Researcher: The target is phosphoribosylglycinamide formyltransferase from Pseudomonadota, an enzyme of purine synthesis; the chain here may be a single domain of it.
Target sequence: MADGTQSKCRAVCLISGSGTNLQAIIENINNKSLNIDLISVISDNPMAKGIQRAEKEGIDTKIIDYSTFEDRKEFDKSLEIEVLALNPDLIILAGYMKILDTNFCNIFAGIILNIHPSLLPKYKGLNTHQKVIDNNEKYHGASVHFVVPELDDGPVIIQFQCEVDKNDDHHSLQKKVLQGEYIIYSKALQWFSENRLIFDSGNIFLDGEALLKPRLIRKD
The binder is a minibinder of 85 residues.
Starting binder: RRGKGLEFDPEFEEFLEKKFKNASPEILESFKSNLRHFIFLGEYTPEDFLYFFRYEMLDDDDEDLDVDFDDELLEELNRAFRKYR

Folding the sequences together gives this model.
């Protein structure tokens, strides 16, 4: 049992799409690998298939459809209010496409995690699999990091690294990286839920020691 | 235009209907809804939108989607982003 705390970590997950990482997280909660209470899944996109994944498991879901707001500031405020009311210990981004505004990042500083399909700081932003192929990179992977206002710029906790095969296309590389995403996100979430992972003043501490480099999981 | 849903002009609607003629109505509506989302956000390109729709929104059940994500579609999306943003 991964229970290093007196109380269960209460998490909110934000999504915009299919929710494949959300599904992996749910499975790890169900098989007891993660001691997390996933109290709500929130989508900014009413068409996100990840909502169905949460509903099938009896997890509370909310849709905050940005298209119903007069402007982005009203949407940002609505999201902030909803998440504040839930009072989470952890916010998990799993394919959430909207950039979190500065105020949200400041309110929830130190408790927002994201997974990005690249070996950060390389390839910030979207479409990383094709960019890696086009640049003839030997290695690719994924990174779990704390979220700060600057896109994909928060300190990295753990990475997955794999080789790019000469025959890989976008799809085959994406599937390879996604398997690694499931592993490293589960590991980071486990550390956080056990109170082993702390973000303080721009630095990460794991088990009380400064994490000077991301942990790295390699696939041959 | 915001808050009430962006309305695309009839020529663009017809183009999308032709492009998605072999896809379910649900897929076309998802495409249009996500397109409005990306236009509304303002920080993404048409290429970013196509990436999201193809690889982050669709799942294994939709992998055999019979829609050609070609240069013609990208050109029309560029026009839409300029027109409606």
């Amino acid at each position: 049992m991964a229970d290093g705390t007196q109380s269960k970590c209460r998490a909110v997950c934000l999504i915009s799409g299919s929710g494949t990482n959300l599904q992996a997280i749910i499975e790890n909660i169900n098989n007891k690998s993660l001691n997390i209470d996933l109290i709500s899944v929130i989508s900014d996109n009413p068409m996100a298939k990840g909502i169905q994944r949460a509903e099938k498991e009896g997890i509370d879901t909310k849709i905050i459809d940005y298209s119903t707001f007069e402007d982005r500031k009203e949407f940002d405020k609505s999201l902030e209010i909803e998440v504040l009311a839930l009072n989470p210990d952890l916010i998990i981004l799993a394919g959430y496409m909207k950039i979190l505004d500065t105020n949200f990042c400041n309110i929830f500083a130190g408790i927002i995690l994201n997974i990005h399909p690249s070996l950060l700081p390389k390839y910030k932003g979207l479409n990383t699999h094709q960019k890696v192929i086009d640049n003839n990179e030997k290695y690719h992977g994924a990174s779990v990091h704390f979220v700060v206002p600057e896109l994909d710029d928060g300190p990295v906790i753990i990475q997955f690294q794999c080789e790019v095969d000469k025959n890989d296309d976008h799809h085959s590389l994406q599937k390879k990286v996604l398997q690694g995403e499931y592993i490293i996100y589960s590991k980071a979430l486990q550390w956080f839920s056990e109170n082993r992972l702390i973000f303080d003043s721009g630095n990460i501490f794991l088990d009380g020691e400064a994490l000077l480099k991301p942990r790295l999981i390699r696939k041959d | 235009r915001r808050g009430k849903g962006l309305e695309f002009d009839p020529e663009f609607e017809e183009f999308l209907e032709k492009k998605f003629k072999n896809a379910s109505p649900e897929i076309l509506e998802s495409f249009k809804s996500n397109l409005r989302h990306f236009i509304f956000l303002g920080e993404y390109t048409p290429e970013d939108f196509l990436y999201f729709f193809r690889y982050e929104m669709l799942d294994d059940d939709d992998e055999d989607l019979d829609v050609d994500f070609d240069d013609e579609l990208l050109e029309e999306l560029n026009r839409a982003f300029r027109k409606y943003r």
How does it sit?

Modeller: Everything here, poses and binding verdicts alike, comes out of structure prediction; nobody has measured any of it. In the model, two binder helices and the loops beside them cover the site. On helix 2, His37 hydrogen-bonds to target Asp44 and packs on target Tyr66, as does Phe40, while Leu41 packs on target Lys98. In the next loop, Glu43 pairs with target Arg72, and Tyr44 reaches the backbone of target Met97. On helix 3, Phe52 packs on target Ser16 and Met97, Tyr55 on target His170 and Gln174, and Met57 on target Met47. Acidic residues after it, Asp59 and Asp62, pair with target Lys49.

Researcher: Take Phe40 to Ser on helix 2, with Phe52 to Lys and Tyr55 to Ile on helix 3. Would that mutant outcompete the starting design?

Modeller: No, it is predicted to lose by a wide margin, so the start remains the best design so far. The old rings pack on target Tyr66 (Phe40), Ser16 and Met97 (Phe52), and His170 and Gln174 (Tyr55). The new side chains have no reliable placement. Losing three aromatic rings at once probably hurts, though the shares can't be separated.

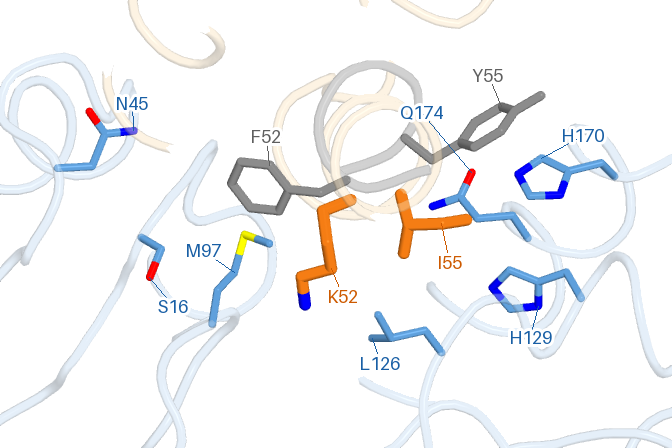
Binder changes Phe52 to Lys and Tyr55 to Ile near target Met97, His170 and Gln174, with the old side chains gray, the new ones orange and the target's residues blue. These views use one predicted model apiece and draw its polar contacts as dashes; the text goes by what most predictions agree on, which may be fewer bonds.

Researcher: Next, Leu16 to Ile on helix 1. Does it bind less well than the best design so far?

Modeller: No, just as well, by prediction; the best design is unchanged. Neither side chain has a steady contact with the target, and the two are alike in size and greasiness, which likely explains the tie.

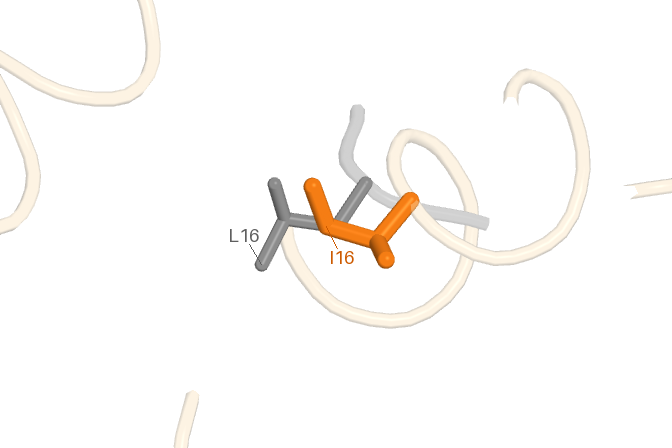
Binder change Leu16 to Ile, with no target residue close enough to be drawn.

Researcher: Asp48 to Tyr and Tyr55 to Arg on helix 3, plus Glu63 to Gln in the loop after it. Can this mutant out-bind the best so far?

Modeller: No, it is expected to fall short, and the start still leads. Before the changes, Asp48 packs on target Leu126, Tyr55 on His170 and Gln174, and Glu63 pairs with target Lys175. Afterwards none of the three is placed confidently. Gln63 has no charge to offer that lysine, which may contribute, but the three changes came together.

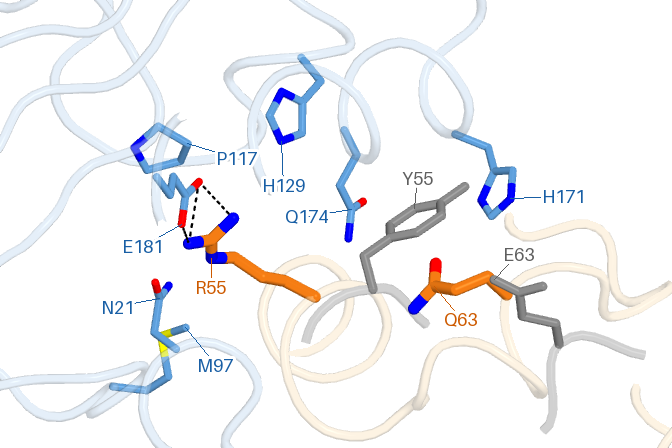
Binder changes Tyr55 to Arg and Glu63 to Gln near target His171 and Gln174.

Researcher: Leu41 to Phe, on helix 2. Is its effect on affinity positive, negative or null?

Modeller: Positive, by prediction, and this mutant becomes the best design so far. Leu41 packs on target Lys98 alone; Phe41 also covers target Tyr66, Arg72 and Phe75. The larger aromatic surface probably suits this partly aromatic patch. Binder Arg36 now packs on Tyr66 too.

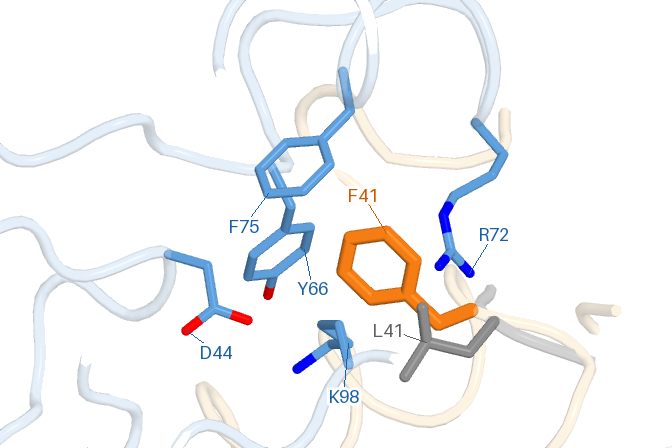
Binder change Leu41 to Phe near target Tyr66, Arg72, Phe75 and Lys98.

Researcher: With Phe41 kept, change Arg2 to Lys in the first loop. Gain, loss or neutral?

Modeller: Neutral, as predicted, so Arg2 stays. Arg2 only grazes target Glu70, and Lys2 has no steady contact. The positive charge is kept and little was at stake, which fits a tie. The Glu63 pairing with target Lys175 also disappears, without visible cost.

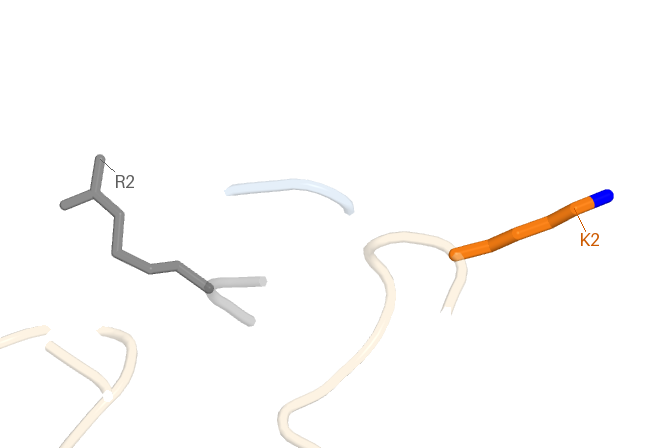
Binder change Arg2 to Lys, with the old binder laid onto the new pose and no target residue close enough to be drawn.

Researcher: Arg36 to Phe on helix 2, with Asp48 to Glu and Tyr51 to His on helix 3. Is that bad news for binding?

Modeller: Yes, binding is predicted to suffer badly, and the Phe41 design stays in front. Arg36 packs on target Tyr66, Asp48 on Leu126, and Tyr51 on Asn127 and His170; their replacements have no dependable pose. His51 is a smaller, more polar ring than tyrosine, a possible factor, but nothing here isolates it.

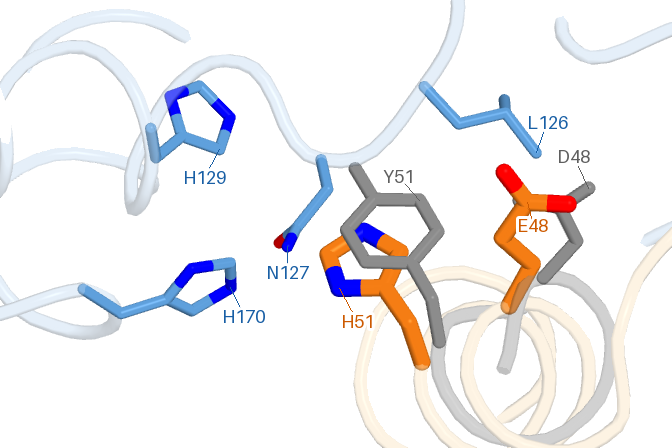
Binder changes Asp48 to Glu and Tyr51 to His near target Leu126, Asn127 and His170.

Researcher: Met57 to His, at the end of helix 3. Would it outcompete the best design so far?

Modeller: Plausibly not; the predictions have them evenly matched, and Met57 stays. Met57 packs on target Gly17 and Met47, and His57 keeps only Met47. Elsewhere Tyr44 gains packing on target Lys98 while Arg36 loses Tyr66, so small gains and losses may cancel.

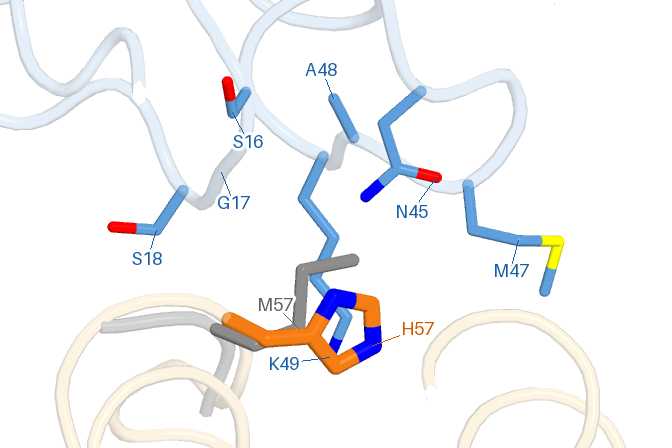
Binder change Met57 to His near target Gly17, Met47 and Lys49.

Researcher: Glu29 to Ala on helix 2, with Asp62 to Asn and Glu63 to Gln in the loop after helix 3. Does this mutant bind less well?

Modeller: No, about equally well by prediction, and the best design is unchanged. Glu29 barely meets target Met47. Asp62 and Glu63 give up salt bridges to target Lys49 and Lys175, since their replacements are neutral. Those outer charge pairs may add little, or Lys4's new packing on target Glu70 may compensate.

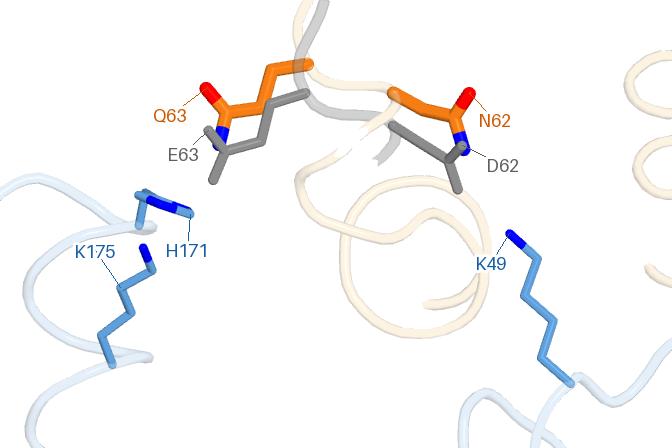
Binder changes Asp62 to Asn and Glu63 to Gln near target Lys49, His171 and Lys175.

Researcher: His37 to Met on helix 2, with Phe53 to Tyr and Glu56 to Gln on helix 3. Can it out-bind the best so far?

Modeller: No, it ties in the predictions, so none of the three is kept. His37 hydrogen-bonds to target Asp44 and Lys98; Met37 loses both but still packs on target Asn45 and Tyr66. Residue 53 has no steady contact either way, and Gln56 keeps a backbone bond to target Ser18. The retained packing may offset the lost polar contacts.

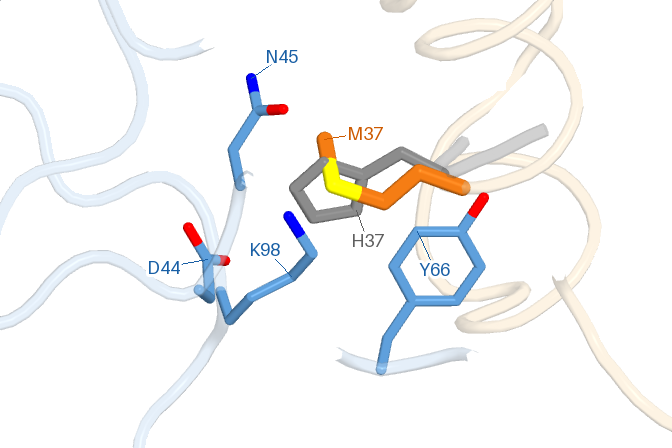
Binder change His37 to Met near target Asp44, Asn45, Tyr66 and Lys98.

Researcher: His37 to Phe and Phe41 back to Leu on helix 2, plus Glu43 to Asp in the following loop. Positive, negative or null?

Modeller: Positive, and by a large predicted margin; all three carry forward in the new best design. Phe37 packs on target Ser16, Asp44, Asn45 and Tyr66. Leu41 gives up Tyr66 and Phe75 but gains Met97, and its backbone bonds to Arg72. Asp43 keeps the Arg72 salt bridge and adds Ile99. The aromatic ring at 37 is a plausible contributor, but the trio shares the credit.

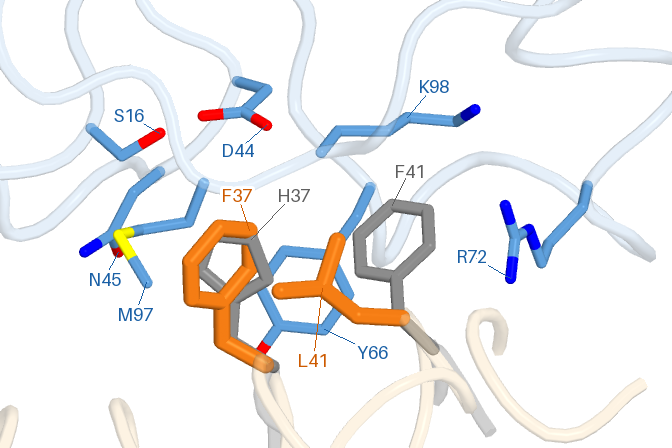
Binder changes His37 to Phe and Phe41 to Leu near target Asp44, Tyr66, Arg72 and Met97.

Researcher: Now Gly3 to Leu and Gly5 to Tyr in the first loop, with Glu56 to Tyr on helix 3. Gain, loss or neutral?

Modeller: A loss, by prediction, so the previous trio still leads. Leu3 does pack on target Tyr66, but Tyr5 finds nothing steady and Tyr56 loses the backbone bond to target Ser18. Salt bridges from Lys4 to target Glu70 and from Asp43 to Arg72 vanish as well, and losing that charge pairing may outweigh Leu3's gain.

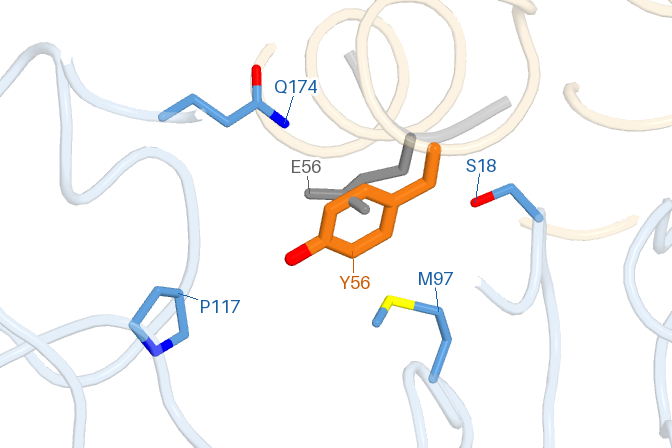
Binder change Glu56 to Tyr near target Ser18, Pro117 and Gln174.

Researcher: Asp48 to Trp alone, on helix 3. Is that bad news?

Modeller: Yes, binding is predicted to drop, and Asp48 stays. Trp48 actually packs on more, target Met97 as well as Leu126. But Ser33 loses its backbone bond to target Tyr66, Phe37 leaves Ser16, and Asp43 leaves Ile99. Perhaps so bulky a side chain disturbs its neighbours; the contacts don't settle it.

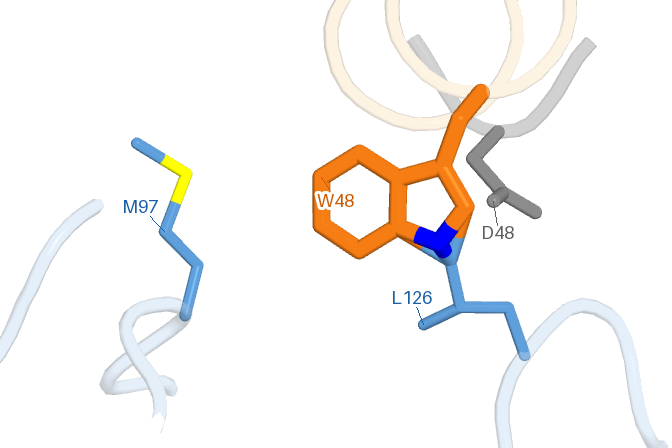
Binder change Asp48 to Trp near target Met97 and Leu126.

Researcher: Phe37 to Asn, again alone. Would it outcompete the best design so far?

Modeller: No, it is predicted to lose heavily, so Phe37 stays. The packing on target Ser16, Asp44, Asn45 and Tyr66 shrinks to a light touch on Tyr66 and Ser67, and the backbone bonds from residues 33 and 37 to Tyr66 go too. Asn is small and polar, probably a poor substitute for an aromatic ring here.

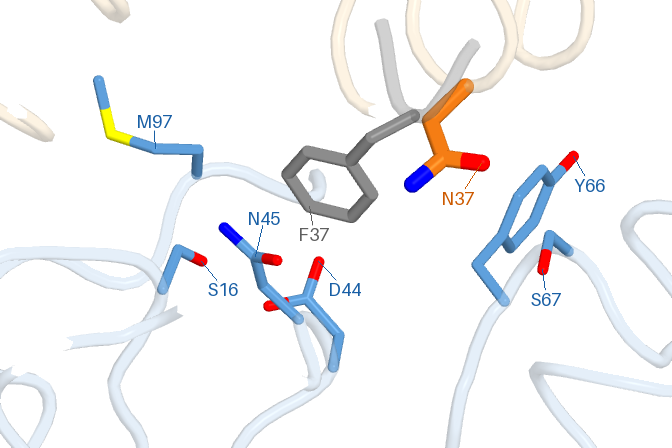
Binder change Phe37 to Asn near target Asp44, Asn45, Tyr66 and Ser67.

Researcher: Tyr44 to Thr in the loop, with Tyr51 to Trp and Glu56 to Lys on helix 3. Does it bind less well?

Modeller: Yes, less well, by prediction; the best design holds. Tyr44 bonds to the backbone of target Met97 and packs on Met97 and Leu126, whereas Thr44 has no steady contact. Trp51 keeps Leu126 and Asn127 but drops His170, and Lys56 still bonds to Ser18 through its backbone. Thr's small size may matter most, but the changes aren't separated.

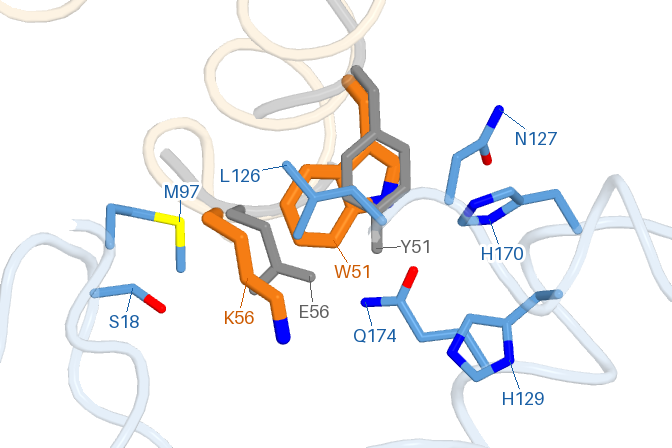
Binder changes Tyr51 to Trp and Glu56 to Lys near target Ser18, Leu126, Asn127 and His170.

Researcher: Lys4 to Ile in the first loop, with Arg36 to Leu and Phe37 to Asn on helix 2. Can it out-bind the best so far?

Modeller: No, it falls far short in the predictions, and nothing is carried over. Ile4 loses the salt bridge to target Glu70 and the backbone pairing with Phe69, Leu36 loses target Tyr66, and Asn37 again only skims the surface. Asn37 alone is already predicted to be very costly, so it likely accounts for much of this; the other two remain unresolved.

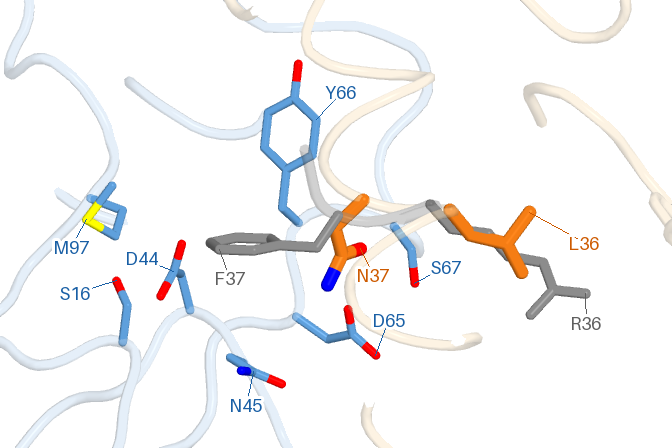
Binder changes Arg36 to Leu and Phe37 to Asn near target Asp44, Asn45 and Tyr66.

Researcher: Arg36 to Lys on helix 2, Tyr55 to Asn on helix 3, and Asp60 to Glu in the loop after it. Positive, negative or null?

Modeller: Positive, by prediction, and all three are kept. Lys36 still packs on target Tyr66. Asn55 only brushes Gln174, where Tyr55 packed on His170, and Glu60 loses the salt bridge to Lys175. Against that, Glu56's side chain now bonds to target Ser18, and Gly3 pairs with the Phe69 backbone. Those polar gains may help, but the contacts don't clearly explain the result.

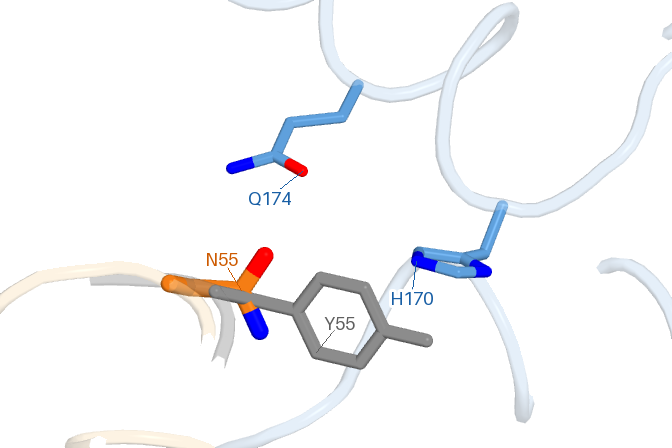
Binder change Tyr55 to Asn near target His170 and Gln174.

Researcher: So which design finishes on top?

Modeller: This last one, predicted to bind far better than the start. It differs by Arg36 to Lys, His37 to Phe, Glu43 to Asp, Tyr55 to Asn and Asp60 to Glu; position 41 is back to Leu.
Final binder: RRGKGLEFDPEFEEFLEKKFKNASPEILESFKSNLKFFIFLGDYTPEDFLYFFRNEMLDEDDEDLDVDFDDELLEELNRAFRKYR

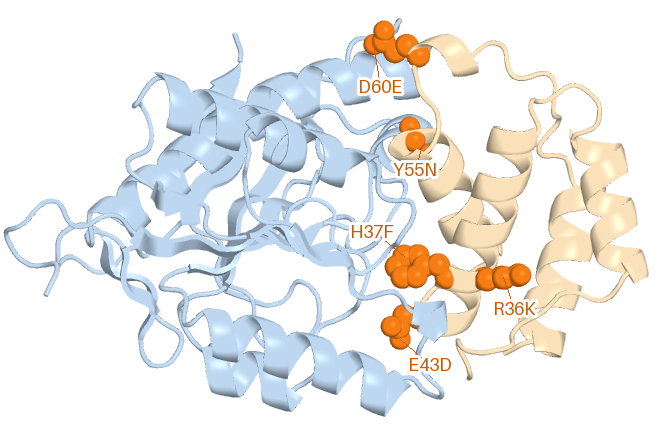
The whole final complex, target pale blue and binder pale orange, with the side chains that differ from the start as orange spheres.

Researcher: What does this target want from a binder, then?

Modeller: The predictions favor an aromatic residue at binder position 37, against target Asp44, Asn45 and Tyr66. Phe there is the clearest lesson, since swapping it for Asn alone is very costly. Position 41 wants a greasy side chain: Phe beats Leu beside His37, but Leu sits in the stronger design beside Phe37, and that pairing is never separated.

Around this core, charges should oppose the target's: Lys4 facing Glu70, Asp43 facing Arg72, Asp59 facing Lys49. Farther out, the pairings with Lys175 look dispensable. Tyr44, Tyr51 and Phe52 line the Met97 and Leu126 side, and mutants that replace them do worse, though always in company. Glu56 suits Ser18; Gln there ties, while Tyr and Lys appear only in weaker groups. Position 55 tolerates Asn, at least in its winning group.

What to avoid is a small polar residue at 37 and, on the evidence of a single change, a bulky Trp at 48, even though it adds contacts of its own.